Antibody Fv variants against a Toprim domain-containing protein

The target is a Toprim domain-containing protein from candidate division MSBL1, possibly a single domain of it: MLSSEALEEIEKILDEIRQISKEGTPIIVEGEKDEKSLRELDIKGPIYHISGNQKSTLNFLESLRGYEKVVVLTDFDQEGDKLARFSSKHLPKLGVDAELDLRKKLKKYVRKGVKDIEGLSKFFKREKLENSKDNSRVNQNP

The starting Fv, numbered sequentially along its heavy (H:) and light (L:) chains, is: VH: QVQLVQSGAEVKKPGASVKVSCKAFGYTSRSSYMHWVRQAPGQGLEWVGWINLTKPKINYAQKFQGRVTMTRDTSISTAYMELSRLRSDDTAVYYCARPPSATNSLAIWGQGTMVTVSS VL: DIQMTQSPSSVSASVGDRVTIACRASESVLPNLNWYQQRPGKAPQLLIYATGFLHSGVPSRFSGSGSGTDFTLTINSLQPEDFATYYCQQSYSGSFTFGGGTKLEIK

Predicted starting complex, target first:
């Protein structure tokens, strides 16, 4: 169960992602279900899938040449960490700034409750509902 | 907003070289890329290449490899495109253009520089 | 080395019409496809980026869609200012290629 402070921090991180995405900065995720989860969190800009039509992860990263910056939101497990590190190593060689801090901040709060981006929307919405129930359960009228 | 102002029209003979300048005014675009695109009279758009203004990165269209050189002088916010061994089919309007900070599309365009190659 | 084929090369239409312009890439470029509008004697202006995202200030009557190689620009309820030439352009892997253009003329 997340504290109300943790939920506030997650909301701030999501708001920052929403703003960056609104400006047109692409977000890279592992697959289509990850994109669906982010859309449910009102992230509306371009989202690209590492597991799309490209032959390899390196070929996918090469397709991002010409962008100034991309936001990396791979899953919060060991494989997602490897993909994030691989992206941080290769994107600068292409002249692309890899934004990894937002993923790191988000993972700090959510990794014990969810391991992937696919589950993020349902996890956050469930935690907000539970926090709301705790507040409304309190019998405050003496 | 960023505004791109290009150097004036040029008339050149075949075999010569031309150097077009593109100066940025106003708030600096957050993108580090400057693109060059040309358009022959009555024809479509043709990408020439890009230069990254903050890193030593260049990408030229294959058609122009060996004939084009892109440079910059960041102290005066100016990019240059030089095309050598000019031919009559290099007659075109040459545009500089920049992406917005977030995309690899061309949102900001200079006014164009007409280069005429005739004997 | 990606070729972009644009059709039709010209189209005549009336104010209020719905117009669709097609663009085909020789290989997959999704989502790296952009659309530009160019009025006579003017520099091109960005209309749509990343297949279907409207550039700031572009009216909602413009829309873009596509799959890996096949893309469309649609203009709903054509306005007098929309009579121009339209170009698609792929930006896959930082290499750019434009389509041949579609001239939209008033009927």
């Amino acid at each position: 169960m997340l504290s109300s402070e943790a939920l506030e921090e997650i909301e701030k991180i999501l708001d920052e992602i929403r703003q960056i995405s609104k400006e047109g900065t692409p977000i890279i995720v592992e697959g289509e279900k990850d994109e669906k989860s982010l859309r449910e969190l009102d992230i509306k800009g371009p989202i690209y899938h590492i597991s799309g039509n490209q032959k390899s992860t390196l070929n996918f990263l090469e397709s991002l040449r010409g962008y100034e910056k991309v936001v990396v939101l791979t899953d919060f497990d060991q494989e997602g960490d490897k993909l994030a590190r691989f992206s941080s190593k290769h994107l600068p060689k292409l002249g692309v700034d890899a934004e990894l801090d937002l993923r790191k901040k988000l993972k700090k709060y959510v990794r014990k409750g969810v391991k992937d981006i696919e589950g993020l929307s349902k996890f956050f919405k469930r935690e907000k509902l539970e926090n709301s129930k705790d507040n409304s359960r309190v019998n405050q009228n003496p | 907003q960023v505004q791109l102002v290009q150097s004036g029209a040029e008339v050149k003979k075949p075999g010569a070289s031309v150097k077009v300048s593109c100066k940025a005014f106003g708030y600096t675009s957050r993108s580090s890329y400057m693109h060059w695109v040309r358009q022959a009279p009555g024809q479509g758009l043709e990408w020439v290449g890009w230069i990254n203004l903050t890193k030593p990165k260049i990408n030229y269209a294959q058609k122009f490899q060996g004939r084009v050189t892109m440079t910059r002088d960041t102290s005066i916010s100016t990019a240059y495109m030089e095309l050598s061994r000019l031919r009559s089919d290099d007659t075109a309007v040459y545009y500089c253009a920049r992406p917005p900070s977030a995309t690899n599309s061309l949102a900001i365009w200079g006014q164009g520089t007409m280069v005429t190659v005739s004997s | 080395d990606i070729q972009m084929t644009q059709s039709p090369s010209s189209v005549s239409a009336s104010v209020g019409d719905r117009v669709t312009i097609a663009c085909r890439a020789s290989e997959s470029v999704l989502p790296n496809l952009n659309w530009y509008q160019q009025r006579p004697g003017k520099a091109p202006q960005l209309l749509i980026y990343a297949t279907g995202f409207l550039h700031s200030g572009v009216p909602s009557r413009f829309s873009g869609s596509g799959s890996g190689t096949d893309f469309t620009l649609t203009i709903n309820s054509l306005q007098p200012e929309d009579f121009a030439t339209y170009y698609c352009q792929q930006s896959y892997s930082g290499s750019f290629t434009f389509g041949g253009g579609t001239k939209l003329e008033i009927k």

All structures and outcomes described here are computed predictions, not laboratory measurements.

The first variant carries H:T103S in CDR-H3, where the threonine rests against target Gly24. It ranks lower than the start, which remains the parent sequence. Serine still reaches Gly24, but neighbouring H:Ala102 trades its own Gly24 contact for target Glu68, and H:Ser101 hydrogen-bonds to the backbone of target Glu23. The branched threonine may help set the position of this loop.

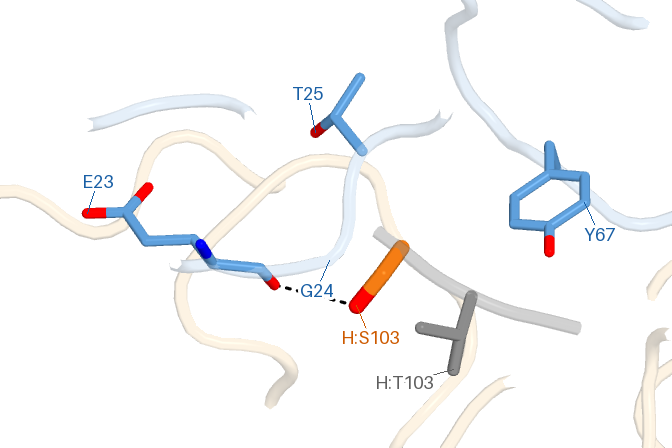
H:T103S beside target Glu23, Gly24, Thr25 and Tyr67, with the old side chain in gray, the new one in orange and target residues in blue. Throughout, dashed lines are the polar contacts of just the one model drawn; the description keeps to bonds found in a majority of the models.

In CDR-H2, H:K57F replaces a lysine that hydrogen-bonds to the backbone of target Lys93. Predicted binding is stronger, and the swap enters the parent sequence. The phenylalanine lies across target Lys93, Leu94 and Gly95, where a helix gives way to a loop, while H:Tyr33 adds contacts with target Tyr67 and Glu68. A broad, neutral ring probably covers this surface better than a flexible positive side chain placed near another lysine.

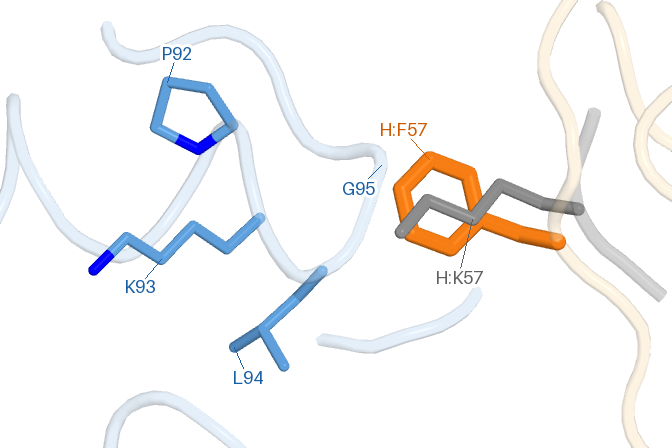
H:K57F with target Pro92, Lys93, Leu94 and Gly95.

L:N32T alters a CDR-L1 asparagine that leans on target Tyr48 and hydrogen-bonds to both it and target Tyr67. The variant comes out ahead in the prediction and is carried forward. Threonine gives up the hydrogen bonds but stays against Tyr48, and L:Leu30 now meets target Phe60 and Ser63. The gain may come from letting that nearby leucine settle onto the target's helix.

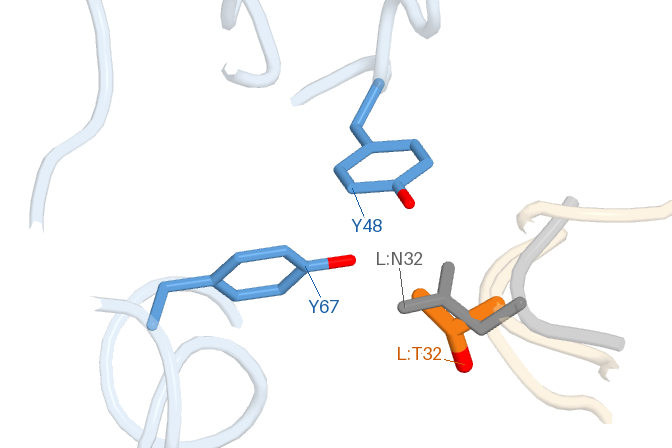
L:N32T with target Tyr48 and Tyr67.

H:N104S shortens a CDR-H3 asparagine that sits against target Tyr67. The predicted effect is negative, so asparagine stays. Serine keeps the tyrosine contact, and hydrogen bonds to the target backbone appear elsewhere, but H:Ala102 leaves target Glu23 and Gly24, and L:Leu30 leaves target Phe60. The cost seems to lie in how the surrounding loops sit.

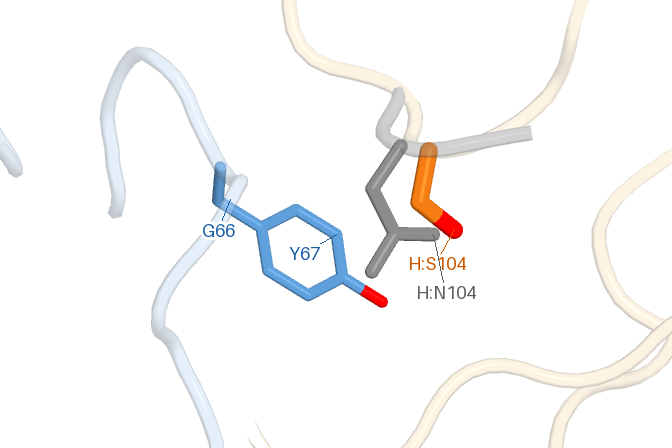
H:N104S near target Gly66 and Tyr67.

The swap L:F53W enlarges a CDR-L2 ring that covers target Gly45 and Pro46. The modelled interface deteriorates, and the swap is dropped. Tryptophan touches target Lys44 instead, and L:Leu30 loses target Phe60, although H:Ser31 gains a hydrogen bond to target Glu68. The larger ring likely cannot lie on the glycine-proline stretch as phenylalanine does.

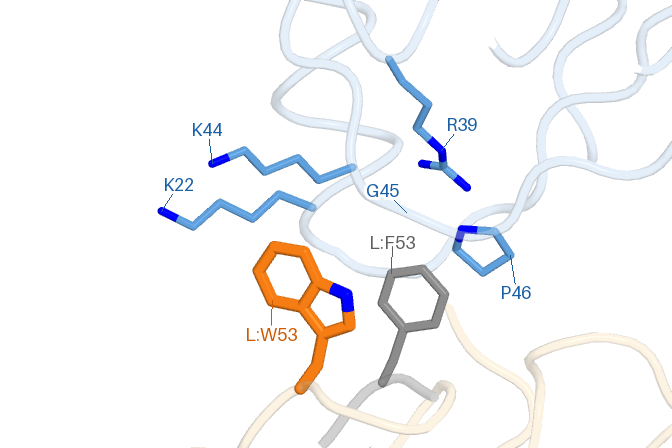
L:F53W among target Lys22, Arg39, Lys44, Gly45 and Pro46.

H:N104Y puts an aromatic ring in place of the asparagine next to target Tyr67. This variant falls behind the parent sequence in the prediction and is set aside. Tyrosine contacts target Gly66 and Tyr67 and hydrogen-bonds to the backbone of target Arg65, while H:Lys55 loses its bond to the backbone of target Gly95. Since both a smaller and a larger residue rank lower, asparagine's size and amide group may be a particular fit here.

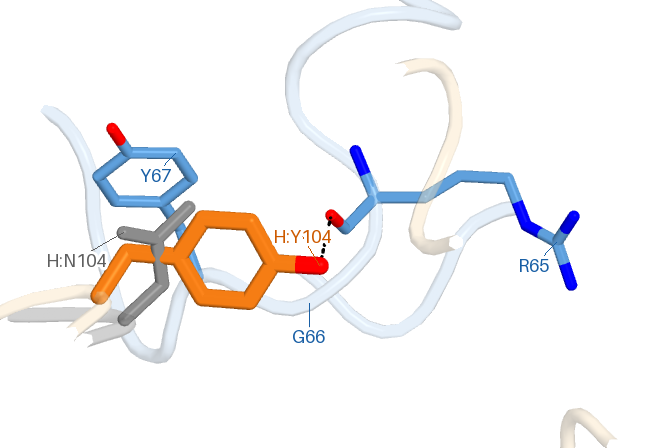
H:N104Y alongside target Arg65, Gly66 and Tyr67.

In CDR-L3, L:S91T adds a methyl group to a serine that only grazes target Ser63. The variant ranks higher and becomes the parent sequence. Threonine makes just marginal contact with target Ser63 and Arg65, so the contacts do not explain the result. A branched side chain might steady the loop.

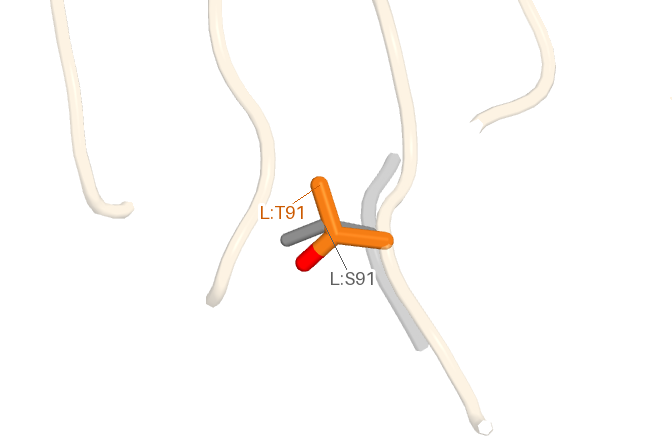
L:S91T, with no target residue close enough to be drawn.

L:T32N returns asparagine to the position where threonine now touches target Tyr48 and Tyr67. Predicted binding is weaker, and threonine is retained. Asparagine contacts Tyr48 and recovers a hydrogen bond to it, but L:Leu30 parts from target Phe60. That leucine contact follows the outcome in both directions of this swap, which suggests it is worth more than the hydrogen bond.

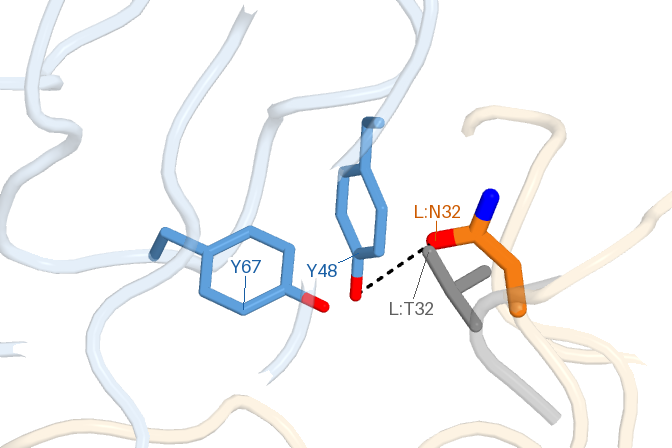
L:T32N beside target Tyr48 and Tyr67.

L:F96E puts an acid in place of a CDR-L3 phenylalanine that brushes target Arg65 and Gly66. The ranking is essentially unchanged, and the parent sequence stands. Glutamate finds no lasting contact with the target, despite the arginine nearby. Neither side chain appears to contribute much directly to the interface.

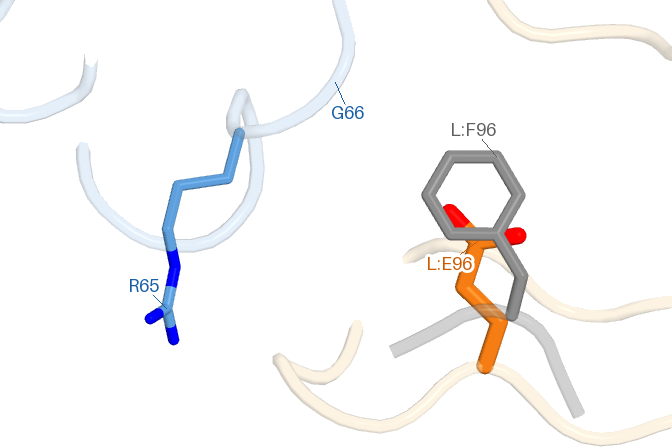
L:F96E near target Arg65 and Gly66.

In the same loop, L:Y92L replaces a tyrosine lying against target Ser63. The predicted effect is neutral, and the swap is not kept. Leucine takes over the Ser63 contact, so a bulky aliphatic side chain seems to serve about as well as the ring and its hydroxyl.

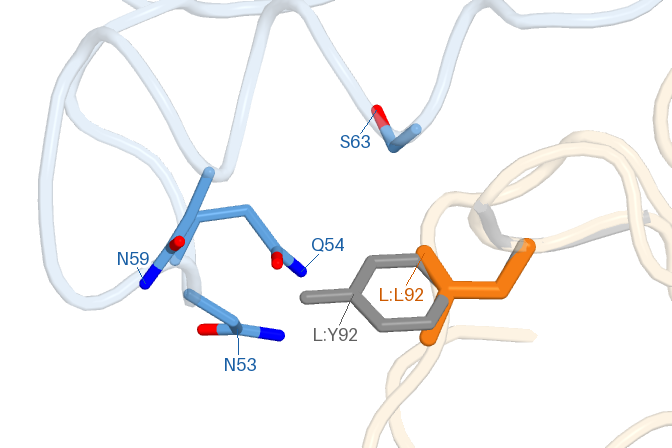
L:Y92L with target Asn53, Gln54, Asn59 and Ser63.

L:S93L changes the adjacent serine, which is in faint contact with target Glu62, Ser63 and Arg65. The variant comes out about level in the prediction, leaving serine in place. Leucine sits more fully against Glu62 and Ser63, but these are polar residues, and covering them with hydrocarbon probably earns little.

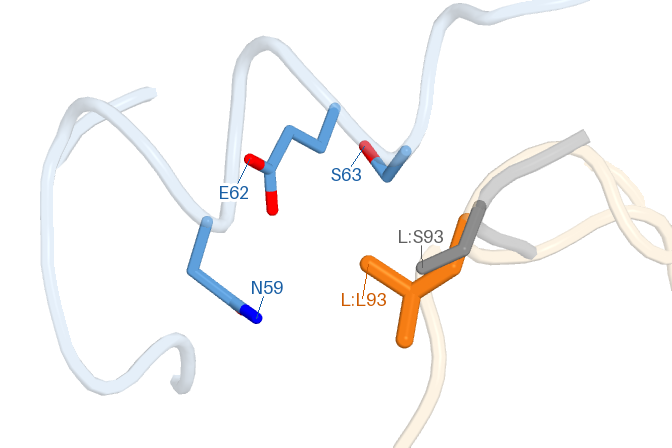
L:S93L next to target Asn59, Glu62 and Ser63.

The framework swap L:Y49E removes a tyrosine that skims target Lys22, Gly24 and Pro46. It ranks lower and is not adopted. Glutamate has no stable partner on the target, H:Ala102 loses target Glu23, and H:Lys55 loses its hydrogen bond to target Gly95. The tyrosine may support the neighbouring CDR-H3 loop, or a negative charge may be unwelcome in the vicinity of Glu23.

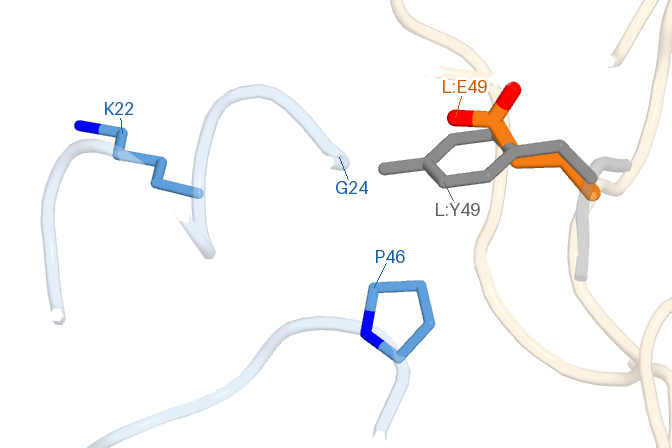
L:Y49E with target Lys22, Gly24 and Pro46.

H:F57K puts lysine back where phenylalanine spans target Lys93, Leu94 and Gly95. Predicted binding is far weaker, so the parent sequence keeps its ring. Lysine offers only a hydrogen bond to the Lys93 backbone, and the salt bridge between H:Lys55 and target Asp97 disappears. This agrees with the forward swap and suggests that the ring both covers the helix end and helps hold CDR-H2 in place.

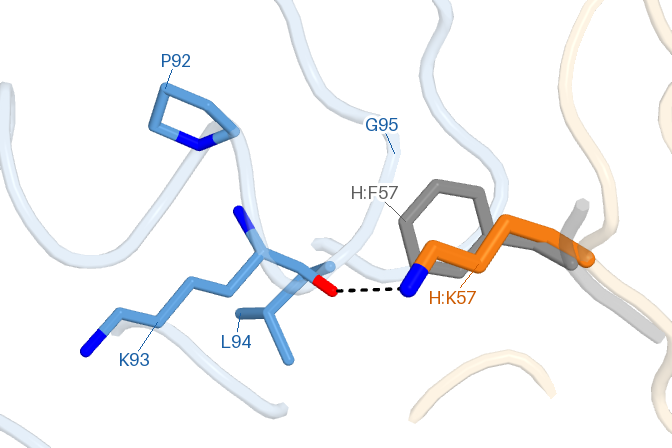
H:F57K beside target Pro92, Lys93, Leu94 and Gly95.

In CDR-H1, H:S31K replaces a serine that only just reaches target Glu68. The modelled interface is about as good as before, and serine stays. Lysine lies along Glu68 and forms a salt bridge with target Asp97. Glu68 also gains contacts with H:Tyr33, H:Asn52 and H:Lys55, while losing a hydrogen bond from H:Ser32. That loss, with the cost of stripping water from charged groups, may cancel the new pairings.

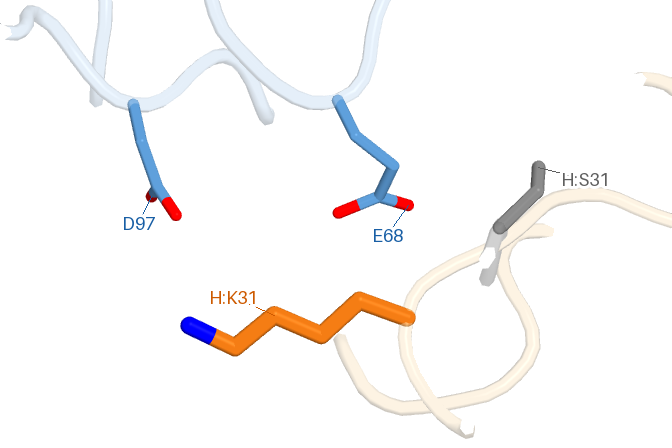
H:S31K with target Glu68 and Asp97.

L:G94S adds a side chain to a CDR-L3 glycine at the fringe of target Glu62, Ser63 and Arg65. Predicted binding hardly moves, and the parent sequence is unchanged. Serine meets Arg65, H:Tyr33 reaches target Glu68, and L:Tyr49 settles against target Pro46. The position apparently has room for a small side chain, though the added contacts bring no clear benefit.

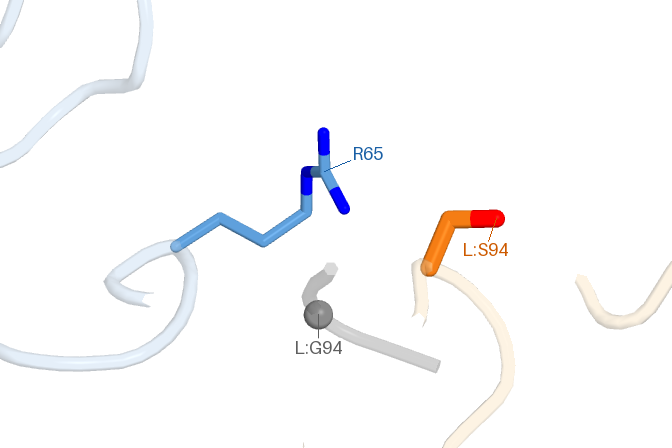
L:G94S next to target Arg65.

The best design overall carries H:K57F/L:N32T/L:S91T, ranks far higher than the start and has a confidently predicted interface: VH: QVQLVQSGAEVKKPGASVKVSCKAFGYTSRSSYMHWVRQAPGQGLEWVGWINLTKPFINYAQKFQGRVTMTRDTSISTAYMELSRLRSDDTAVYYCARPPSATNSLAIWGQGTMVTVSS VL: DIQMTQSPSSVSASVGDRVTIACRASESVLPTLNWYQQRPGKAPQLLIYATGFLHSGVPSRFSGSGSGTDFTLTINSLQPEDFATYYCQQTYSGSFTFGGGTKLEIK

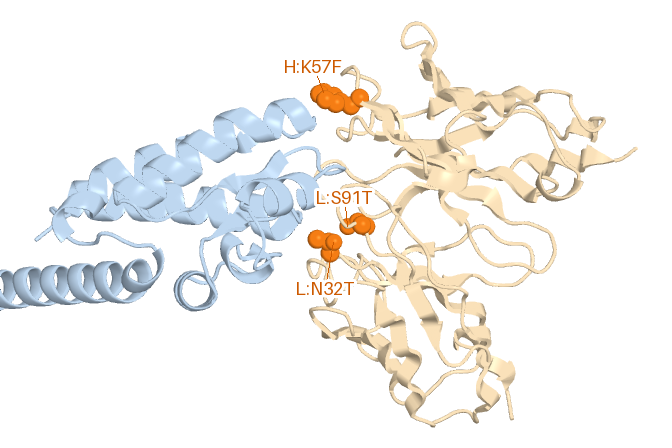
The final complex, with the target in pale blue, the binder in pale orange and the side chains that differ from the start as orange spheres.

On the heavy chain, the predictions favor phenylalanine over lysine at H:57, covering target Lys93 to Gly95. This is the preference whose reversal costs most. Around it, H:Lys55 pairs with target Asp97, H:Ser32 hydrogen-bonds to target Glu68, and H:Tyr33 engages target Gly66, Tyr67 and Gly95, though these binder positions are not varied. In CDR-H3, the favored residues are the branched H:Thr103 against target Gly24 and the mid-sized amide of H:Asn104, which hydrogen-bonds to target Tyr67 in the final model.

On the light chain, the predictions favor a compact threonine at L:32 against target Tyr48 and Tyr67, with hydrophobic L:Leu30 on target Phe60. They also favor phenylalanine at L:53 over target Gly45 and Pro46, along with threonine at L:91 and tyrosine at L:49, despite the scant direct contact of these last two. The swaps tried at H:31, L:92, L:93, L:94 and L:96 are tolerated without gain, so extra contacts alone are a poor guide. The choices the predictions disfavor are lysine at H:57, serine at H:103, serine or tyrosine at H:104, asparagine at L:32, glutamate at L:49 and tryptophan at L:53.